A tryptophan on a helix of the target, the EsaC protein analog (Listeria type 3) from Bacilli, is the most distinctive residue of this site. Aromatic, aliphatic and charged side chains surround it, and a set of strands lies alongside. The binder is a helical minibinder of 90 residues.

Target sequence: MLTIGSVVYLKEGSKKIMILNRGPLVVVDGRTNKFDYSGCVYPVGLVASEVLYFNAENIDEVLFTGFYDEDEARFQDLYSNWAENNASRIKKGVVDRPLENNEI

Starting binder sequence: LAFIREAVEIAKDMVRDFVNAYREKYGELGREGLERFARAAAAQGASSVVNFILFGPDSPDLRLSPEERVELAREVVRELEEVMEELLAQ

Co-folded model of the target and the binder:
């Protein structure tokens, strides 16, 4: 799992994307969906309408891995348990390319 | 509207699950770590739901005026903070 602040290229994008969230929730067609990540365009930062939602399989290259400490290790441990316990309530988001807020 | 409520309830349950699991597994490490983790969990659980509420497109799932979106987002943030505070009061 990539950390907050990691920077990547996406398979169908030419922009650098910085990771903002892990496991963001989005409502699509009346169903709650979970993506692996949300991110913003680096070095611009957060522009709400340009937040991207994507999964690990959408990542082409990891350019930078963000800060990792004991808090991050504990978060990743607990996130895995949470995701397994809630899989039946939450549809996995599936996209050919990352979704922006304005495309949902 | 019910669909947004479902997502909010999932986010609240996520905060409960995270804080309860942290307390069980890491609670012996001290109160400060628990409080820092709980606050981070509440903020992270809210951020993508609130981002969708504020800036998501008009759709059958979210057809609200800008003013209604702001009010809903504020209510959601308050709800997640209340869950966090209840858990930390234990």
């Amino acid at each position: 799992m990539l950390t907050i602040g990691s920077v990547v290229y996406l398979k169908e994008g030419s922009k650098k994307i910085m990771i903002l969230n892990r496991g963001p929730l989005v409502v699509v067609d009346g169903r709650t969906n979970k993506f692996d990540y949300s991110g913003c365009v680096y070095p611009v930062g957060l522009v709400a309408s340009e937040v991207l939602y994507f999964n690990a399989e959408n990542i082409d290259e990891v350019l930078f891995t963000g800060f990792y400490d004991e808090d991050e290790a504990r978060f990743q441990d607990l996130y895995s348990n949470w995701a397994e316990n809630n899989a039946s309530r939450i549809k996995k988001g599936v996209v050919d390319r990352p979704l922006e807020n304005n495309e949902i | 509207l019910a669909f947004i409520r479902e997502a909010v309830e999932i986010a609240k349950d996520m905060v409960r699950d995270f804080v309860n699991a942290y307390r069980e597994k890491y609670g012996e490490l001290g109160r400060e770590g628990l409080e820092r983790f709980a606050r981070a969990a509440a903020a992270q659980g809210a951020s993508s739901v609130v981002n969708f509420i504020l800036f998501g497109p008009d759709s059958p799932d979210l057809r609200l005026s800008p003013e209604e979106r702001v009010e809903l987002a504020r209510e959601v943030v308050r709800e997640l903070e209340e869950v966090m505070e209840e858990l930390l009061a234990q």

Every structure here, like every gain, loss or lack of effect, is a computed estimate and not a measurement. Each variant is built from and compared with the best design so far, called the parent sequence.

The first variant combines F3K, Y22M and Y26W in binder helix 1 and is predicted to be harmful. Lys3 loses the phenylalanine's contact with target Gly30. Met22 and Trp26 still lie against target Leu78, but the tyrosines' hydrogen bonds to target Arg74 and Asp77 are gone. The cost cannot be assigned to any one mutation, and the parent sequence stays.

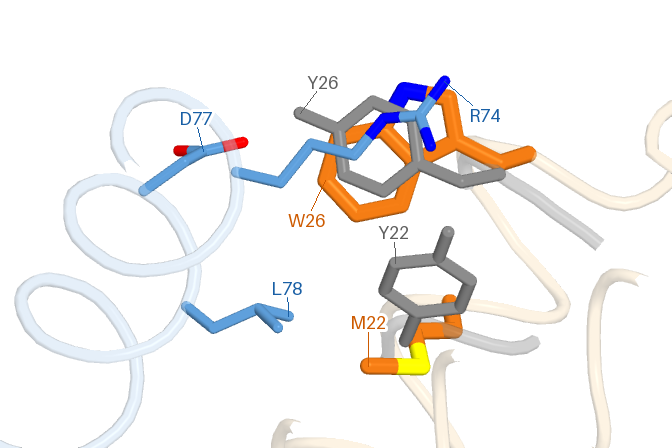
Y26W and Y22M near target Arg74, Asp77 and Leu78, with old side chains in gray, new ones in orange and target residues in blue. In every panel, a dashed line is a polar contact in that particular model; the discussion ignores those that don't recur across predictions.

S48M, in helix 2, is predicted to be very helpful. Ser48 rests against target Pro24 and hydrogen-bonds to the backbone of target Leu25. Met48 pairs its own backbone with that leucine's, while its side chain meets target Gly23, Leu25 and Trp82. The long, flexible, nonpolar methionine probably fills space between strand and helix that serine cannot reach. This variant becomes the parent sequence.

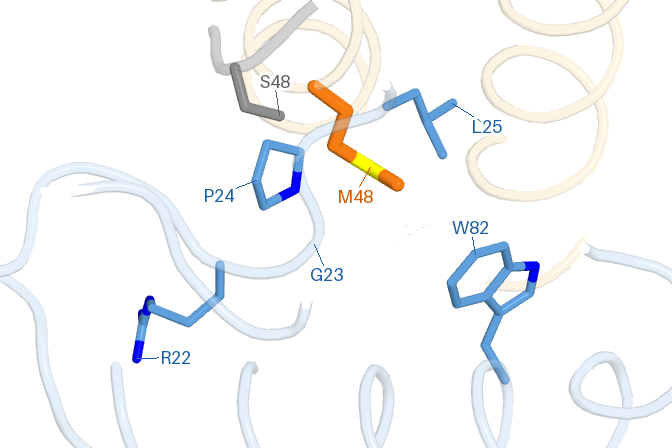
S48M with target Arg22, Gly23, Pro24, Leu25 and Trp82, the old binder overlaid on the new pose.

F55Q, further along helix 2, is predicted to be very harmful. Phe55 covers target Leu46, Ala48 and Val51 and shares a backbone hydrogen bond with target Ser49. Of these partners, Gln55 keeps only the alanine. A polar amide may be a poor match for this nonpolar patch, and the mutation is dropped.

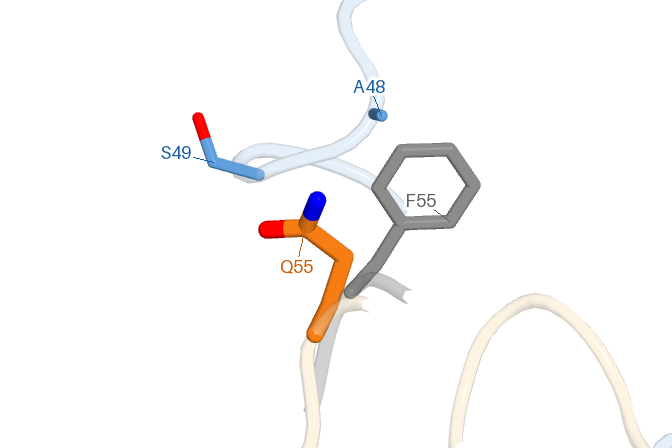
F55Q with target Ala48 and Ser49, the old binder overlaid on the new pose.

Together, F3G, A7S and F18M in helix 1 are predicted to be helpful. Phe3 only grazes target Val27, whereas the Gly3 backbone hydrogen-bonds to target Thr32, as does the new Ser7 hydroxyl. Met18 keeps the phenylalanine's contacts with target Phe75, Leu78 and Tyr79 but leaves Trp82. Better anchoring at the threonine is a plausible reason, though the effects are not separated here. All three mutations enter the parent sequence.

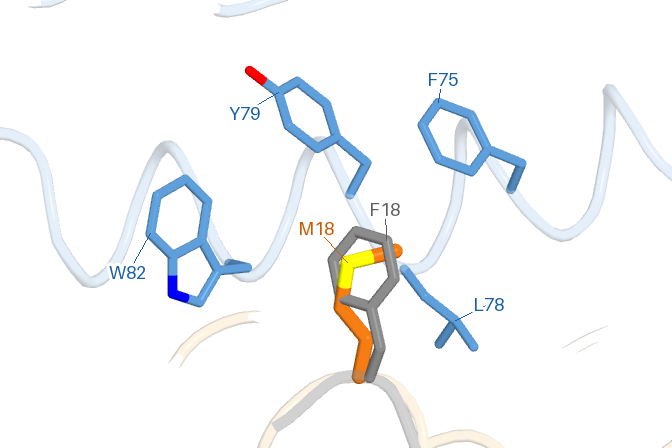
F18M among target Phe75, Leu78, Tyr79 and Trp82.

The variant carrying M18R, Y22S and F37V is predicted to be harmful. All three parent residues press on target Leu78, from helices 1 and 2. Arg18 holds that contact but loses target Phe75 and Tyr79, Ser22 hardly reaches the leucine, and Val37 has no lasting contact. Thinning the nonpolar cover over this target helix likely accounts for the loss, and none is kept.

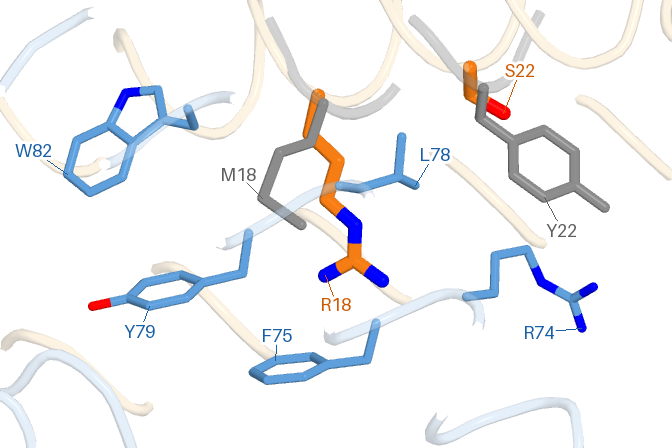
M18R and Y22S facing target Arg74, Phe75, Leu78, Tyr79 and Trp82.

On its own, Y26Q is predicted to be harmless, with no real gain, so the parent sequence stands. Tyr26 lies across target Arg74 and Leu78 and hydrogen-bonds to Asp77, while Gln26 only brushes the arginine. Binder Tyr22, Lys25 and Phe37 pick up contacts on the same patch, which may compensate.

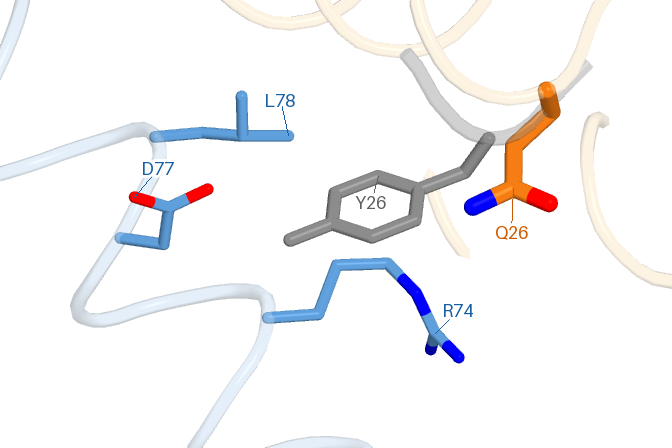
Y26Q beside target Arg74, Asp77 and Leu78.

Y22I, Y26L and F52Y are predicted to be harmless as a set. Ile22 keeps target Leu78 and adds Arg74, while Leu26 falls out of contact. In helix 2, Tyr52 sits on target Val26 and Val27 as the phenylalanine does, and adds a hydrogen bond to the latter's backbone. Gains and losses may cancel, or each may be small. The parent sequence is unchanged.

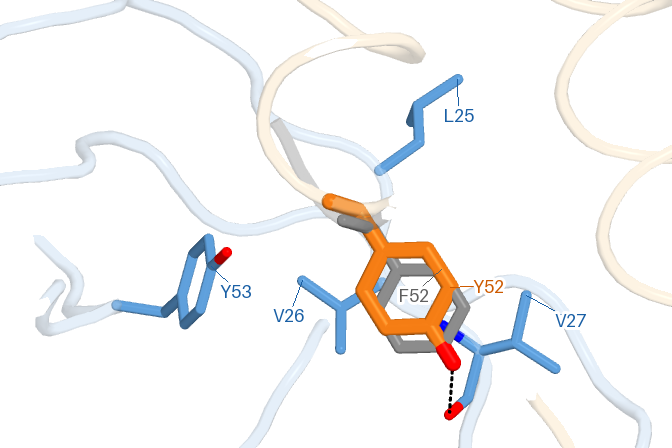
F52Y with target Leu25, Val26, Val27 and Tyr53.

Combining I4E in helix 1, Q44K in helix 2 and P57T in the following loop is predicted to be harmful. Lys44 retains the glutamine's contacts with target Phe75 and the Arg22 backbone and adds a hydrogen bond to target Asn21, but it brings a positive charge close to that arginine. Glu4 leans more fully on target Val27 than the isoleucine does, and Thr57 skims target Ile104 where proline has no stable contact. Charge repulsion, or a carboxylate against a nonpolar valine, could be responsible. The variant is set aside.

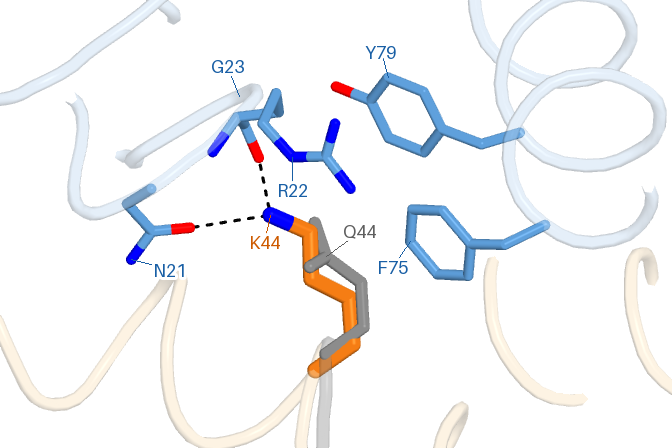
Q44K near target Asn21, Arg22, Gly23, Phe75 and Tyr79.

The helix 2 pair Q44N and N51V is predicted to be harmless. Asn44 stays on target Phe75 without the hydrogen bond to the Arg22 backbone. Binder Val51 stays on target Tyr53 without the asparagine's hydrogen bonds to that tyrosine and to target Ser38. These bonds seem to add little, perhaps because water serves the same groups as well. Neither mutation is carried forward.

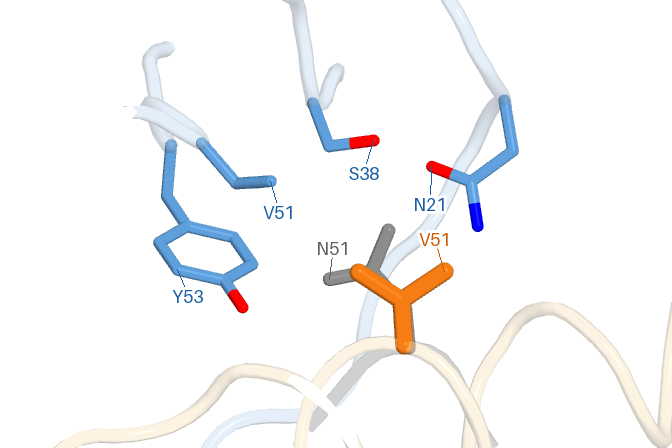
N51V near target Asn21, Ser38, Val51 and Tyr53.

I4L with E6Q, both in helix 1, is predicted to be harmless and leaves the parent sequence as it is. Leu4 is as marginal on target Val27 as the isoleucine. Gln6 reproduces the glutamate's packing and hydrogen bonds with target Thr32, suggesting that this contact does not need a charge.

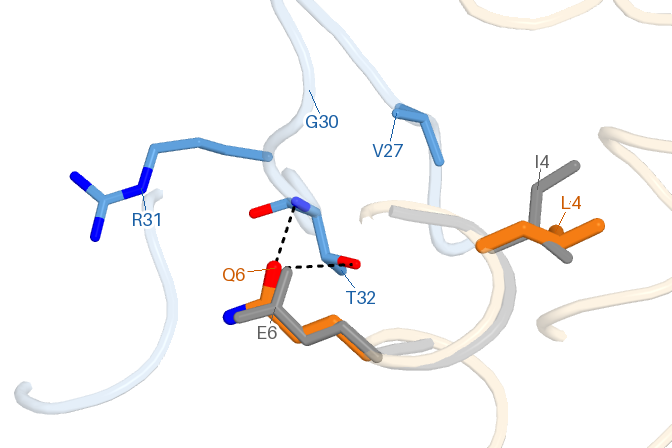
E6Q and I4L alongside target Val27, Gly30, Arg31 and Thr32.

The helix 2 pair A40T and N51P is predicted to be helpful. Thr40 just reaches target Phe75, where alanine makes no lasting contact. Pro51 gives up target Ser38 and Tyr53 for a light touch on Asn21, and binder Phe55 loses target Leu46 and Val51. The contacts do not explain the gain, especially as proline usually strains a helix. Both mutations join the parent sequence.

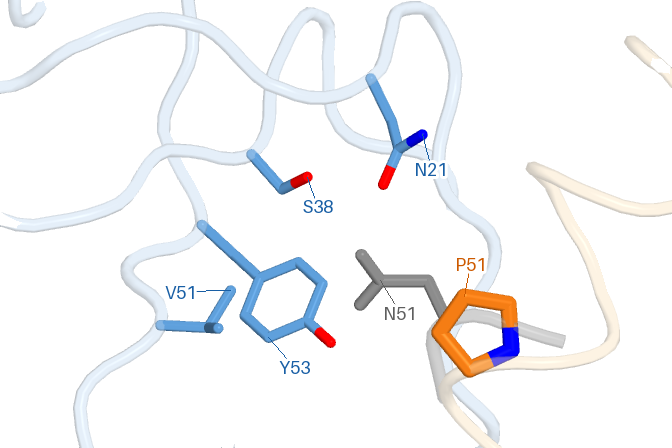
N51P near target Asn21, Ser38, Val51 and Tyr53.

Y26F and R36E together are predicted to be harmless. Phe26 keeps the ring on target Arg74 and Leu78 but cannot hydrogen-bond to Asp77. In helix 2, Arg36 forms a salt bridge with target Asp71 while sitting near the like charge of target Arg74, and Glu36 instead puts a negative charge near the aspartate. The salt bridge appears to be worth little amid these mixed charges. The parent sequence stays.

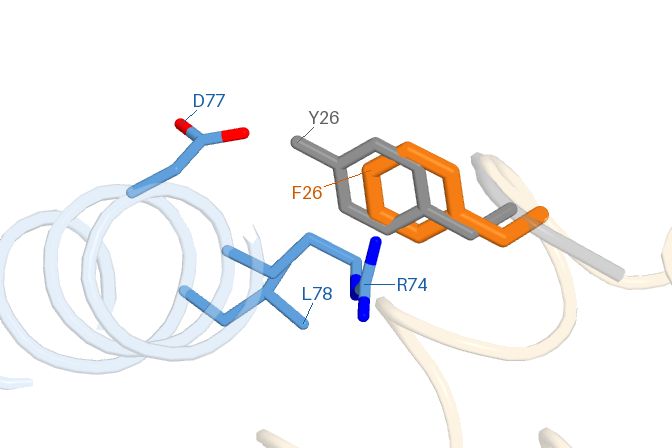
Y26F beside target Arg74, Asp77 and Leu78.

A variant with F55A and L80M is predicted to be harmless and is not adopted. Binder position 80, in helix 3, makes no stable target contact either way. Ala55 preserves the contact with target Ala48, the only one Phe55 has in this parent sequence. The contrast with F55Q may mean that nonpolar character matters more than size, or that the ring matters less after the intervening mutations.

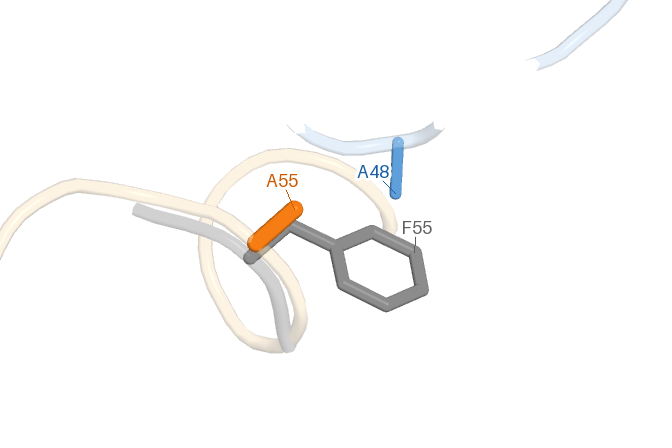
F55A opposite target Ala48.

Y26G, F37K and D61S in combination are predicted to be harmful. Gly26 loses all the tyrosine's contacts, and Lys37 trades packing on target Leu78 for a salt bridge with Asp71. In the binder loop, Asp61 lies against target Val27 and Asp29 and hydrogen-bonds to the backbone of Asp29 and Gly30, whereas Ser61 only skims this region. Lost nonpolar cover, a looser loop or a helix weakened by glycine could each contribute. The parent sequence is retained.

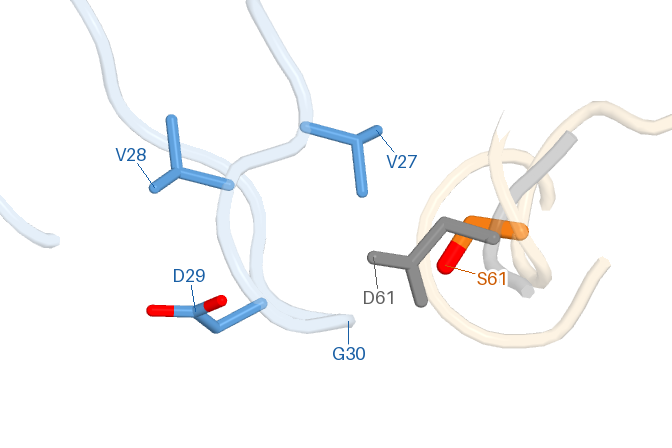
D61S beside target Val27, Val28, Asp29 and Gly30.

K25N, in helix 1, is predicted to be harmless. The lysine's salt bridge with target Asp77 gives way to a faint contact between Asn25 and target Leu78. Surface ion pairs often barely repay the cost of shedding water, which may be the case here. Lys25 remains in the parent sequence.

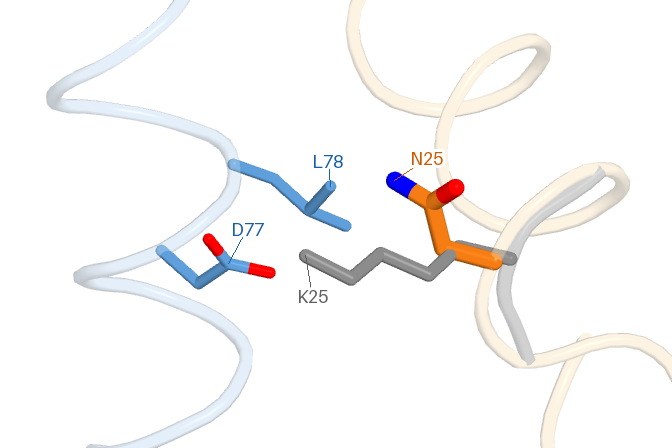
K25N near target Asp77 and Leu78.

Pairing S7A with R31E is predicted to be harmless, and the parent sequence again stands. Binder position 31, in helix 2, has no lasting target contact before or after. Ala7 lacks the hydroxyl but keeps the backbone hydrogen bond to target Thr32 and nestles against both it and target Leu25. This suggests that the earlier gain from F3G, A7S and F18M owes little to the serine.

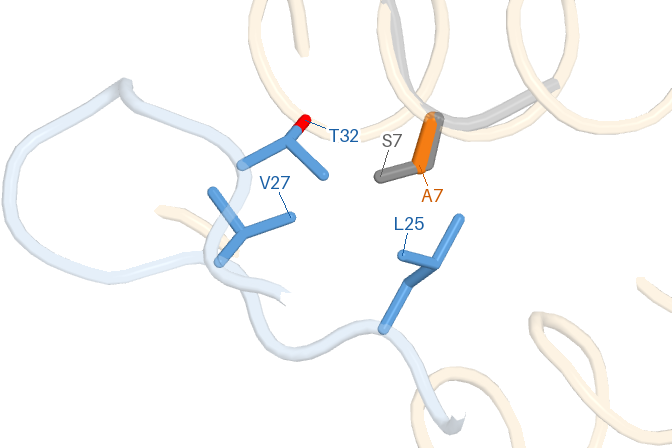
S7A with target Leu25, Val27 and Thr32.

P51I and F52Y, neighbors in helix 2, are predicted to be harmless and are not carried forward. Binder Ile51 settles against target Val51 in place of the proline's slight contact with target Asn21. Tyr52 covers target Val26 and Val27 just as the phenylalanine does. Proline therefore does not appear to be essential.

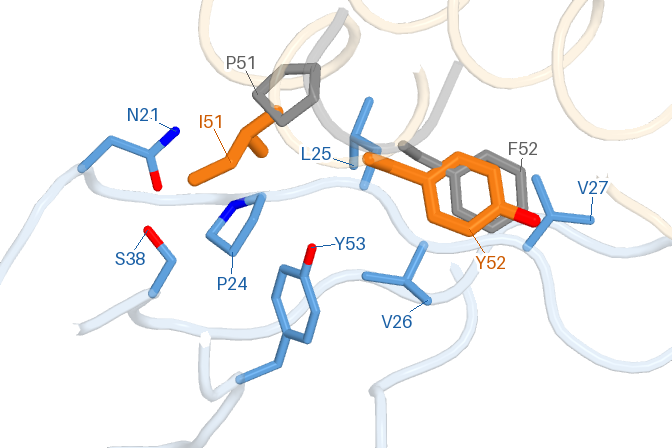
F52Y and P51I with target Asn21, Pro24, Leu25, Val26, Val27, Ser38 and Tyr53.

The best design overall carries F3G, A7S, F18M, A40T, S48M and N51P. It is predicted to be far better than the starting binder, and its interface is modelled with confidence.

Final binder sequence: LAGIRESVEIAKDMVRDMVNAYREKYGELGREGLERFARTAAAQGASMVVPFILFGPDSPDLRLSPEERVELAREVVRELEEVMEELLAQ

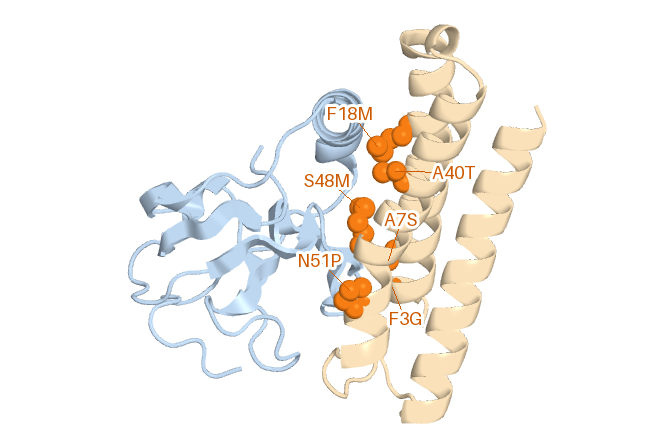
The whole final complex, with the target in pale blue, the binder in pale orange and side chains that differ from the start as orange spheres.

The predictions favor a binder that lays nonpolar side chains over target Phe75, Leu78, Tyr79 and Trp82 and across to target Leu25. The clearest single preference is methionine over serine at binder position 48, bridging strand and helix. Binder Ile10 and Met14 flank the tryptophan, though neither is varied, and binder positions 18, 22 and 37 appear to do best with sizeable hydrophobic residues. Along the strands and nearby loops, the favored binder has phenylalanine or tyrosine at 52, a nonpolar residue at 55, and a neutral amide at 44. It also has Gly3 and either glutamate or glutamine at 6 bonding to target Thr32, and Asp61 holding the target loop. Binder Thr40 is favored together with Pro51, for which isoleucine can stand in alongside Tyr52.

Binder position 26 accepts several side chains, and the salt bridges from binder positions 25 and 36 look dispensable. The predictions argue most directly against glutamine at binder position 55. With less certainty, because these mutations come in groups, they also disfavor small or charged replacements at binder positions 18, 22 and 37, and a positive charge beside target Arg22.